The target is the mycothiol-dependent maleylpyruvate isomerase metal-binding domain-containing protein from Actinomycetes.

Target sequence: MAHLTELHGTAMGEFDRRVREVKLTDWALPTPCADWDVHDLVNHLTTEQLWVPLLLGGARVEEVGDRLDGDNLGEEPITTWEVASREARTAWLAPSSLESTVHLSFGDAPAELYLWQMTFDLTVHAWDLARALGTDERLDPDLVKEVHAWLSDQDLGPGPMFGAPVEVGPDASPQDRLIARTGRTP

Starting antibody Fv: VH: QVQLQESGPGLVKPSETLSLTCTVSGGSIKDHYWNWIRQPPGKGLEWIGYVFGSTIKNYNPSLKSRVSVSVDTSKNQFSLNLGSVTAADTAVYYCARNLSKATPEGKGGLLLPAVYWGQGTLVTVSS VL: QSALTQPASVSGSPGQSITISCTGTSSDIGGNNYVSWYQQHPGKAPKLMIYDVSYRPSGVSNRFSGSKSGNTASLTISGLQAEDEADYYCSSYTDNGNAVFGGGTKLTVL

A model of the two together, with the target as the first chain:
């Protein structure tokens, strides 16, 4: 429990520092997510943060409806990300948050699973954003190790966000192995 | 790769409780949805229920009054109890794990279909 | 009975394409529901062929494809082969989180 919330904090930091590097001319750059430019990628994770306090607070998806559909970044995208991420982090750090159940469209899920999914999404998309911007792609080594270990018990097949695992050489770094596992070329 | 194996009595008398155990190997029982699904001879598939951990459970409304599912993390097993059985409960019983989803995807549509199935075990209800 | 309607049987010749339909309602197929398809050979457990309407798990041939329009999901098998002869089930989760199956379709390869 405490370890997962620390990993989440590390993953949030990895994505946050790349968001702060986005320049006014970068928002339309393509990303490794085939259908997403930088704006789409940052909007995706900002929207995911906006869901967190609602779901941890006991809201049901149908009660929220379509309020979070579409563009949530608006005129000040980096500021919007910062506020959303801070409020989501605060909700995760609240006492007993990981013991709760979140109410999803198609059934309940433990908050701990939701936090693992969020941590993985932040980690991989931090790399996507760095690749799109041409900035430092290095992720925290302990985060990489723990996320990869968790992912080994998950199914990751071809889909909109992930392709078939990419081959890597015998000397590939732990990070390259994680990135290749998701169908991305390191 | 995860593997599932059903075990339990193949013959159960009417009005008694049908009890089955699914043993999971090659993966952890944690953080997944685990199902019981049955198939009467010559008929289609019928979902019985699923469990996630010790507290998140959902059952087929037509069976809910007679069914319970439980998890034993120390043995990496989950179990089915179906009470007050009749001949209509004769079926091949499968345990299965849902496909997992690694990302949150906003509204959290996380219930993906069963992907890893046991081989099935026939349970006959007969006096 | 099953909440989802499938034809009882379909048939085709080797090399042909066939489509199996699965019809439900806005609460199990037509909305944002995830639709899946299973193949079951006699005496065997079902095998997941398609999930989330159109995605294939690793190891499933690209001859299998899925789609959805309105309240009807479809499984298409192209280039039919003898080993495709099996029972096929569609499945979905309803808005209440209940899993439902179609009644099954027997595919015969002539």
């Amino acid at each position: 429990m405490a370890h997962l919330t620390e990993l989440h904090g590390t993953a949030m930091g990895e994505f946050d520092r790349r968001v702060r590097e986005v320049k006014l001319t970068d928002w339309a750059l393509p990303t490794p997510c085939a259908d997403w430019d930088v704006h789409d990628l940052v909007n995706h994770l900002t929207t995911e943060q906006l869901w967190v306090p609602l779901l941890l607070g006991g809201a049901r998806v149908e009660e929220v409806g379509d309020r979070l559909d579409g563009d949530n970044l608006g005129e000040e995208p980096i500021t919007t990300w910062e506020v959303a991420s801070r409020e989501a982090r605060t909700a995760w750090l609240a006492p007993s948050s990981l013991e709760s159940t979140v109410h999803l469209s198609f059934g309940d899920a433990p908050a701990e699973l939701y936090l693992w999914q969020m941590t993985f999404d932040l980690t991989v998309h931090a790399w996507d954003l760095a690749r799109a911007l041409g900035t430092d792609e290095r992720l925290d080594p302990d985060l990489v190790k723990e996320v990869h270990a968790w992912l080994s018990d998950q199914d990751l097949g071809p889909g909109p966000m992930f392709g078939a695992p990419v081959e890597v050489g015998p000397d590939a770094s732990p990070q390259d192995r994680l990135i290749a596992r998701t169908g991305r070329t390191p | 790769q995860v593997q599932l194996q059903e075990s339990g009595p193949g013959l159960v008398k009417p009005s008694e409780t049908l009890s089955l155990t699914c043993t999971v190997s090659g993966g952890s029982i944690k953080d997944h949805y685990w199902n019981w699904i049955r198939q009467p001879p010559g008929k289609g598939l019928e979902w019985i229920g699923y469990v996630f951990g010790s507290t998140i459970k959902n059952y087929n409304p037509s069976l809910k009054s007679r069914v319970s599912v439980s998890v034993d993390t120390s043995k990496n097993q989950f179990s089915l109890n179906l009470g007050s059985v009749t001949a209509a409960d004769t079926a091949v019983y499968y345990c299965a794990r849902n496909l997992s989803k690694a990302t949150p995807e906003g509204k959290g549509g996380l219930l993906l279909p069963a992907v890893y199935w046991g081989q099935g075990t026939l349970v006959t209800v007969s006096s | 009975q099953s909440a989802l309607t499938q034809p009882a049987s379909v048939s085709g010749s080797p090399g042909q394409s066939i489509t199996i339909s699965c019809t439900g309602t806005s609460s199990d197929i037509g909305g944002n529901n995830y639709v899946s398809w299973y193949q079951q050979h006699p005496g065997k457990a079902p095998k997941l062929m398609i999930y989330d309407v159109s995605y294939r798990p690793s190891g499933v041939s690209n001859r299998f494809s899925g789609s959805k329009s309105g309240n009807t999901a479809s499984l298409t098998i192209s280039g039919l082969q003898a080993e495709d002869e099996a029972d096929y089930y569609c499945s979905s989760y309803t808005d209440n989180g209940n899993a439902v199956f179609g009644g099954g379709t027997k595919l015969t390869v002539l």

All structures and changes in binding described here are computed predictions, unconfirmed by measurement.

## Candidate 1: H:Gly106, H:Gly108, H:Leu110

In CDR-H3, the mutations are H:Gly106 to Pro, H:Gly108 to Lys and H:Leu110 to Ile (H: and L: mark the antibody chains, target residues are unprefixed, and numbering is sequential along each chain). Initially, the H:Gly106 backbone hydrogen-bonds to Glu48, H:Gly108 grazes Leu104, and H:Leu110 rests against Leu104.

Predicted binding is about steady, so the starting design remains the parent sequence, the best so far. Proline lies against Glu48, Tyr114, Gln117, Met118 and Asp121, lysine makes backbone hydrogen bonds with Ser105 and Phe106, and isoleucine makes only glancing contact. Gains and losses may cancel.

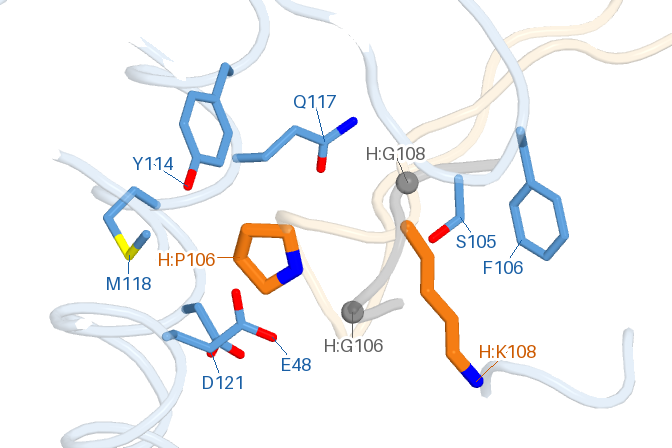
H:Gly106 to Pro and H:Gly108 to Lys near Glu48, Ser105, Phe106 and Tyr114, with the old binder overlaid on the new pose, old side chains gray, new ones orange and target residues blue. The close-ups each come from a single predicted structure, whose polar contacts are dashed; some don't hold up in repeat predictions, and the text doesn't count them.

## Candidate 2: H:Gly108

H:Gly108 to Ser alters a residue that only brushes Leu104.

Calculations indicate that this strongly disfavors complex formation, and no reliable pose emerges. The loop might need glycine's flexibility, but candidate 1 tolerates lysine here alongside other mutations, so the cause is unclear.

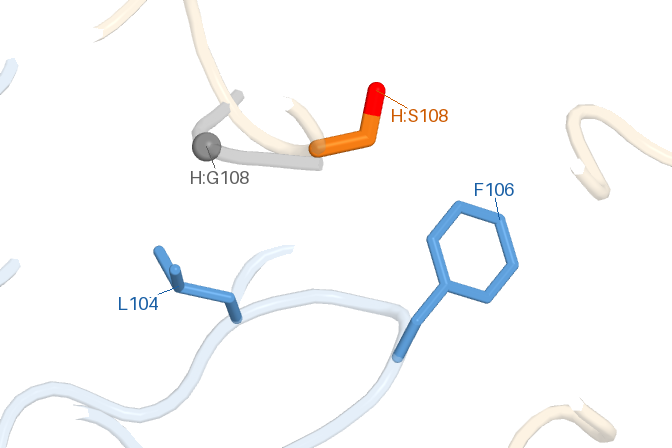
H:Gly108 to Ser near Leu104 and Phe106.

## Candidate 3: H:Leu111

H:Leu111 to Glu replaces a CDR-H3 side chain that leans on Phe106.

The predicted consequence is a large loss of binding. Glutamate finds no lasting partner, probably because a carboxylate is a poor substitute for leucine against an aromatic ring.

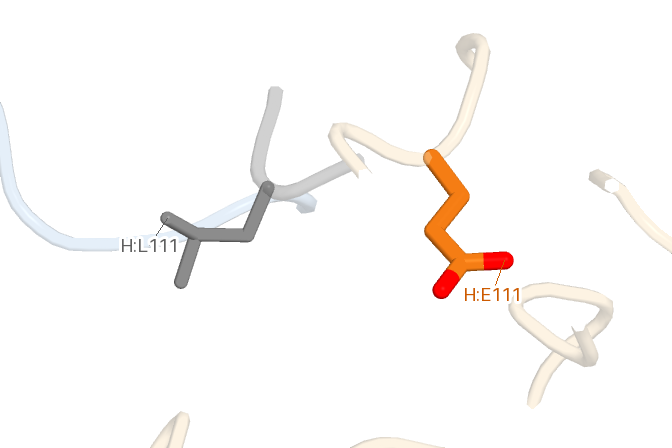
H:Leu111 to Glu, with the old binder overlaid on the new pose and no target residue close enough to draw.

## Candidate 4: H:Ser28, H:Thr103, H:Gly106

H:Ser28 to Asn in CDR-H1 accompanies H:Thr103 to Phe and H:Gly106 to Ala in CDR-H3. Serine skims Asp153, threonine contacts Phe120, Asp121 and Phe162, and glycine hydrogen-bonds to Glu48.

Modelled binding is stronger, and this becomes the parent sequence. Phenylalanine nestles against Phe120, Leu156, Gly157 and Phe162, while alanine meets Trp51. The backbones of H:Asn28, H:Phe103 and H:Ala106 hydrogen-bond to Asp153, Gln117 and Ser105, respectively. Better nonpolar burial plausibly helps, although no single mutation can take the credit.

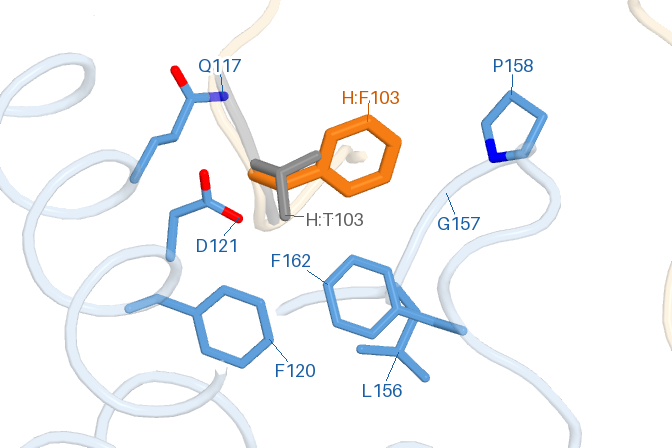
H:Thr103 to Phe among Gln117, Phe120, Leu156 and Phe162.

## Candidate 5: H:Lys107, H:Gly108, H:Tyr116

This candidate combines H:Lys107 to Trp, H:Gly108 to Ala and H:Tyr116 to His, all in CDR-H3. Lysine lies against Trp51 and Val61, hydrogen-bonds to Gly65 and Ser105, and forms a salt bridge with Asp69. Glycine brushes Phe106, and tyrosine hydrogen-bonds to Asp155.

Predicted engagement wanes sharply, leaving no dependable pose. One suspect is the loss of lysine, whose hydrocarbon stem and charged tip suit a nonpolar patch bordered by acid.

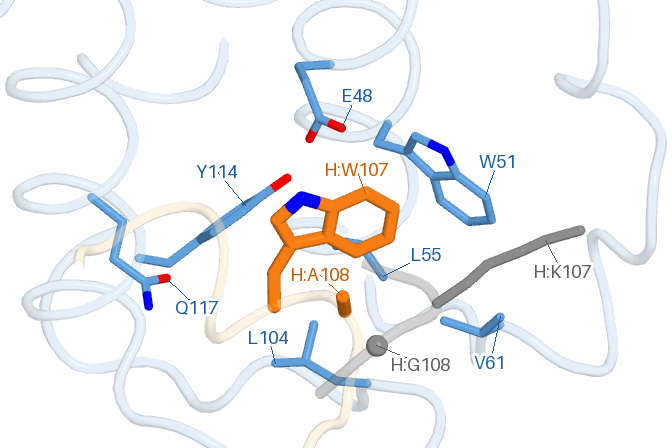
H:Lys107 to Trp and H:Gly108 to Ala, overlaid on the earlier pose near Trp51, Val61 and Leu104.

## Candidate 6: H:Lys101

H:Lys101 to Arg changes a CDR-H3 residue whose backbone hydrogen-bonds to Gln117.

Predicted binding is lower. That bond survives, but H:His32 loses a hydrogen bond to Asp153 and H:Ser100 loses some of its bonding to Asp155. The bulkier guanidinium group may disturb these neighbors despite preserving the charge.

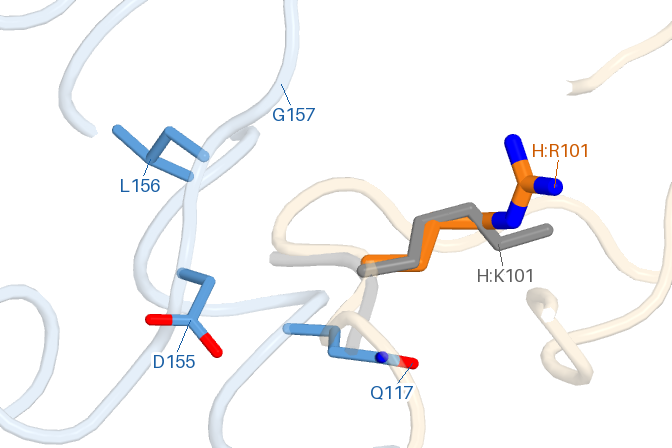
H:Lys101 to Arg near Gln117 and Asp155.

## Candidate 7: H:Leu112

H:Leu112 to Asp puts a charge where CDR-H3 scarcely reaches Pro158.

Calculations strongly disfavor this complex. Aspartate makes no persistent contact, and H:Ser100 loses hydrogen bonds to Asp155. Leucine may support the loop's shape, or the added charge may repel this acidic stretch of the target.

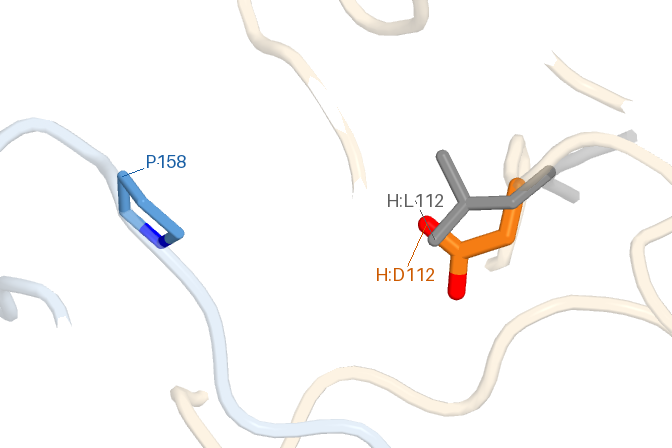
H:Leu112 to Asp near Pro158.

## Candidate 8: H:Leu110

H:Leu110 to Ile now appears alone. In the current parent sequence, leucine touches Leu104, Ala109, Leu113 and Gln117.

The result is a predicted gain in binding, and the mutation is carried forward. Isoleucine sits against Leu104 and Gly107. These contacts do not explain the gain, though branching close to the backbone might steady the loop.

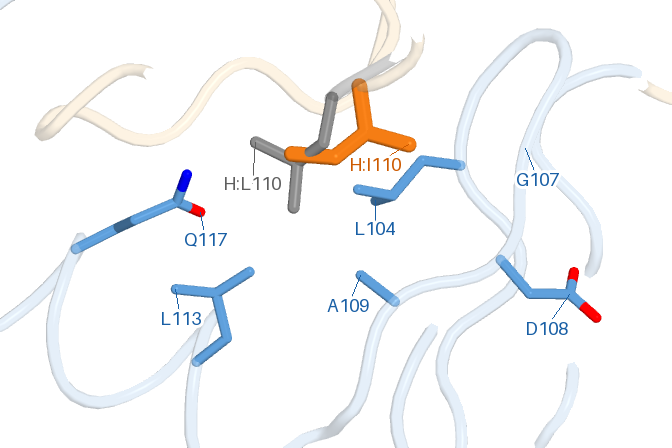
H:Leu110 to Ile among Leu104, Gly107, Ala109 and Leu113.

## Candidate 9: H:His32, H:Ser100, H:Phe103

H:His32 to Asn in CDR-H1 joins H:Ser100 to Lys and H:Phe103 to Leu. Histidine hydrogen-bonds to Asp153 and serine to Gln154 and Asp155, while phenylalanine contacts Phe120, Gly157, Pro158 and Phe162.

Modelled binding is far weaker than that of the parent sequence. Leucine still reaches both target phenylalanines, but asparagine has no stable partner and lysine merely rests on Gln154. Dismantling the hydrogen-bond network is a likely cause.

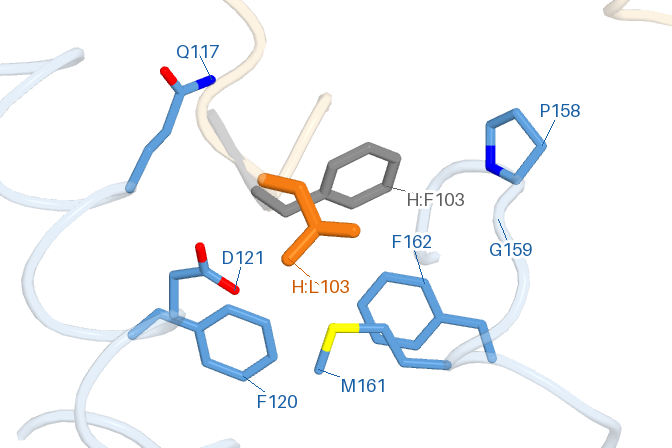
H:Phe103 to Leu near Phe120, Asp121, Met161 and Phe162.

## Candidate 10: H:Lys101

H:Lys101 to Pro introduces a ring where the backbone bonds to Gln117.

Computed engagement falls steeply. The Gln117 bond persists, but H:Ser100 loses hydrogen bonds to Gln154 and Asp155 while gaining a backbone-to-backbone one with Asp155. As with arginine, the harm seems to come through a neighbor.

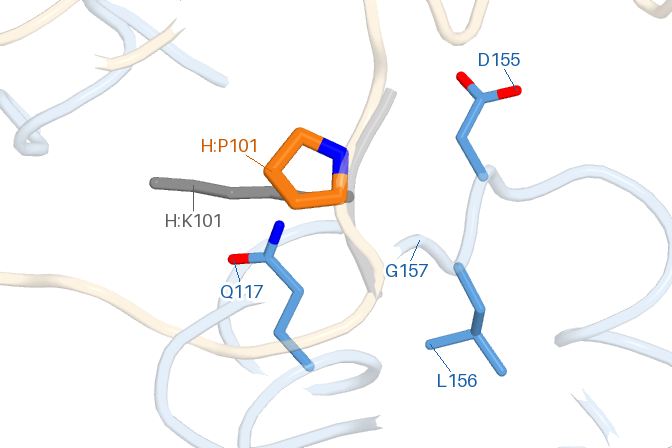
H:Lys101 to Pro near Gln117 and Asp155.

## Candidate 11: H:Ala106, H:Gly108

H:Ala106 to Pro is paired with H:Gly108 to Lys. Alanine touches Trp51 and hydrogen-bonds to Ser105, whereas glycine has no consistent contact.

Predicted binding is higher, and both mutations enter the parent sequence. Proline keeps Trp51 and a backbone bond to Ser105 and adds Leu55, while lysine only skims Ser105 and Phe106. Broader nonpolar contact and a stiffer loop may contribute, although the mutations are not tested separately. Candidate 1 has this pair too, but lacks H:Asn28 and H:Phe103 and seats its proline elsewhere, suggesting that context matters.

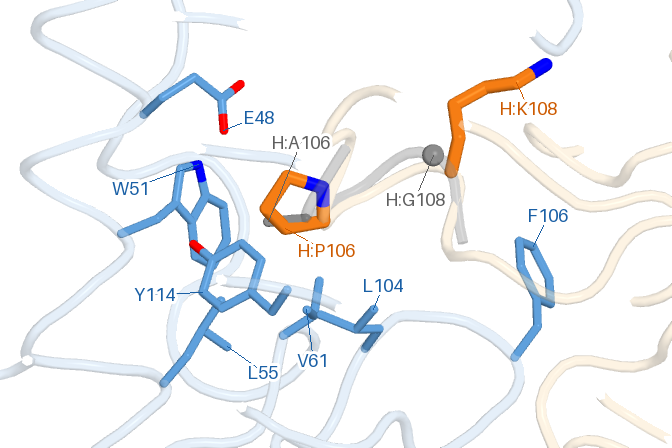
H:Ala106 to Pro and H:Gly108 to Lys near Trp51, Leu55 and Phe106.

## Candidate 12: H:Asn28, H:Phe103, H:Pro106

The mutations are H:Asn28 to Ser, H:Phe103 to Thr and H:Pro106 to Leu. Asparagine grazes Asp153, phenylalanine meets Phe120 and Phe162, and proline meets Trp51, Leu55 and Ser105.

Calculations indicate much less favorable complex formation. The pose shifts, threonine lacks the aromatic contacts, and leucine takes over Tyr114, Gln117 and Met118 from H:Pro104. The loop appears to be unseated.

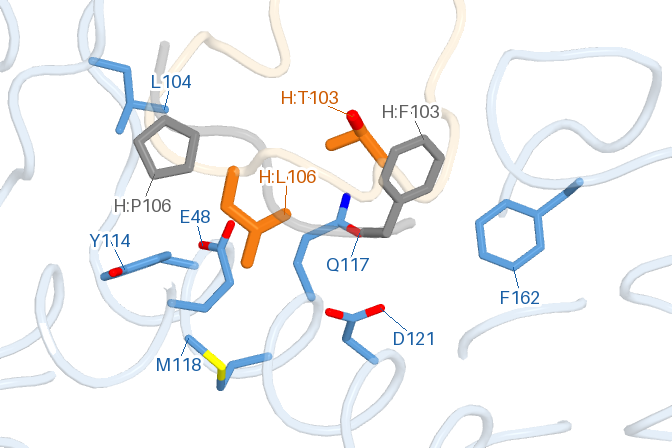
H:Pro106 to Leu and H:Phe103 to Thr near Tyr114, Gln117, Met118 and Phe162.

## Candidate 13: H:Phe103, H:Ile110

H:Phe103 to Thr comes with H:Ile110 to Phe. The existing phenylalanine lies against Phe120 and Phe162, and isoleucine against Leu104, Ala109 and Leu113.

A large loss of binding is predicted. H:Phe110 adds Tyr114 and Gln117, but H:Thr103 keeps only its backbone bond to Gln117, and H:Lys107 releases Gly65. Lost aromatic packing, shared with candidate 12, is a plausible cause, as is crowding by H:Phe110.

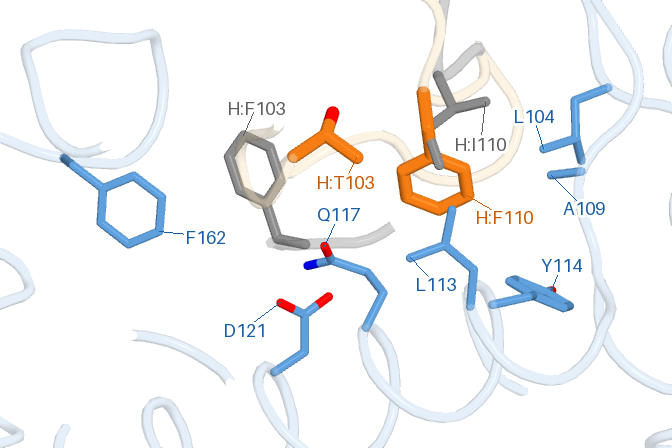
H:Ile110 to Phe and H:Phe103 to Thr near Leu104, Leu113, Gln117 and Phe162.

## Candidate 14: H:Arg97, H:Lys108

H:Arg97 to Ala, at the base of CDR-H3, accompanies H:Lys108 to Phe. Arginine forms a salt bridge with Asp155, and lysine lightly touches Ser105 and Phe106.

Binding is expected to be far weaker than for the parent sequence. Alanine cannot supply the salt bridge, but without a trustworthy pose, either mutation could be responsible.

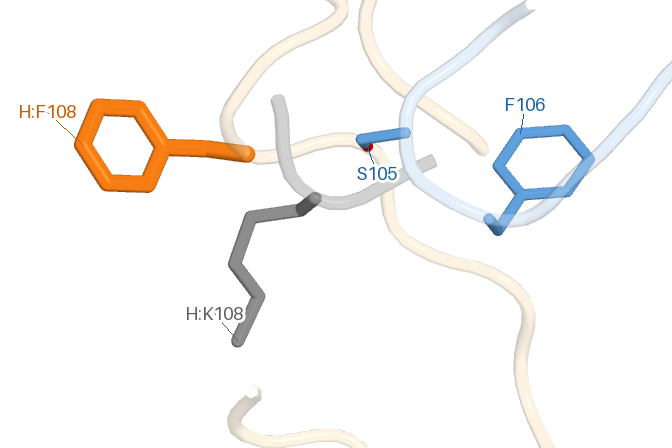
H:Lys108 to Phe near Ser105 and Phe106.

## Candidate 15: H:Arg97, H:Leu99, H:Tyr116

H:Arg97 to Asn, H:Leu99 to Asn and H:Tyr116 to His all surround Asp155. Arginine pairs with its charge, leucine presses against it, and tyrosine just reaches it.

Predicted engagement drops markedly. H:Asn99 contacts Gln154 and hydrogen-bonds to the Asp155 backbone, but the other two residues disengage, and H:His32 and H:Ser100 lose hydrogen bonds. Neutral polar groups probably cannot replace the charge pairing.

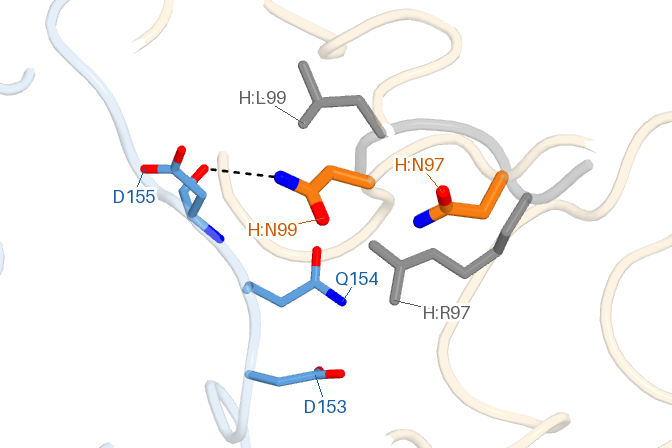
H:Leu99 to Asn and H:Arg97 to Asn near Asp153, Gln154 and Asp155.

## What the predictions favor

Candidate 11 is the best overall, with predicted binding far better than at the start and a confidently modelled interface. It carries H:Asn28, H:Phe103, H:Pro106, H:Lys108 and H:Ile110.

Final sequence: VH: QVQLQESGPGLVKPSETLSLTCTVSGGNIKDHYWNWIRQPPGKGLEWIGYVFGSTIKNYNPSLKSRVSVSVDTSKNQFSLNLGSVTAADTAVYYCARNLSKAFPEPKKGILLPAVYWGQGTLVTVSS VL: QSALTQPASVSGSPGQSITISCTGTSSDIGGNNYVSWYQQHPGKAPKLMIYDVSYRPSGVSNRFSGSKSGNTASLTISGLQAEDEADYYCSSYTDNGNAVFGGGTKLTVL

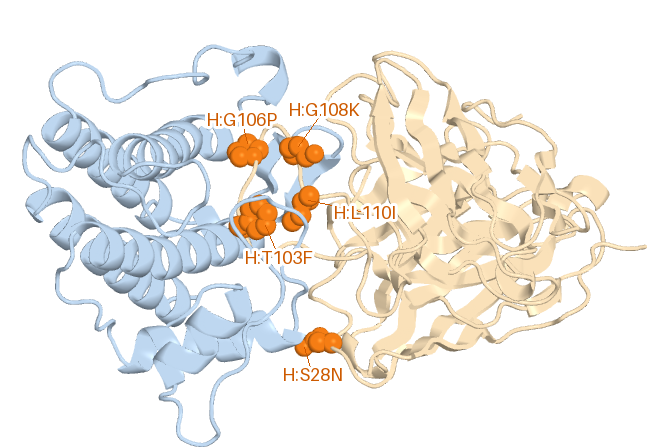
The whole final complex, with the target pale blue, the binder pale orange and side chains that differ from the start as orange spheres.

CDR-H3 carries most of the interface, and the predictions favor well-fitted nonpolar side chains along it: aromatic H:Phe103 against Phe120 and Phe162, H:Pro104 against Tyr114 and Met118, compact H:Pro106 against Trp51 and Leu55, and branched H:Ile110 against Leu104. Untested supporting contacts come from H:Phe52 and H:Ile56 at Pro110, and L:Asn33 at Phe106.

Opposite the target's acidic loops, they favor positive charges and hydrogen-bonding groups: H:Arg97 and H:Ser100 at Asp155, H:His32 at Asp153, and H:Lys107 at Asp66 and Asp69. Much of this evidence comes from combined mutations.

The clearest changes to avoid are those tested alone: acidic replacements for H:Leu111 or H:Leu112, arginine or proline for H:Lys101, and serine for H:Gly108. Even side chains with little target contact appear to matter, probably by holding the loop in shape.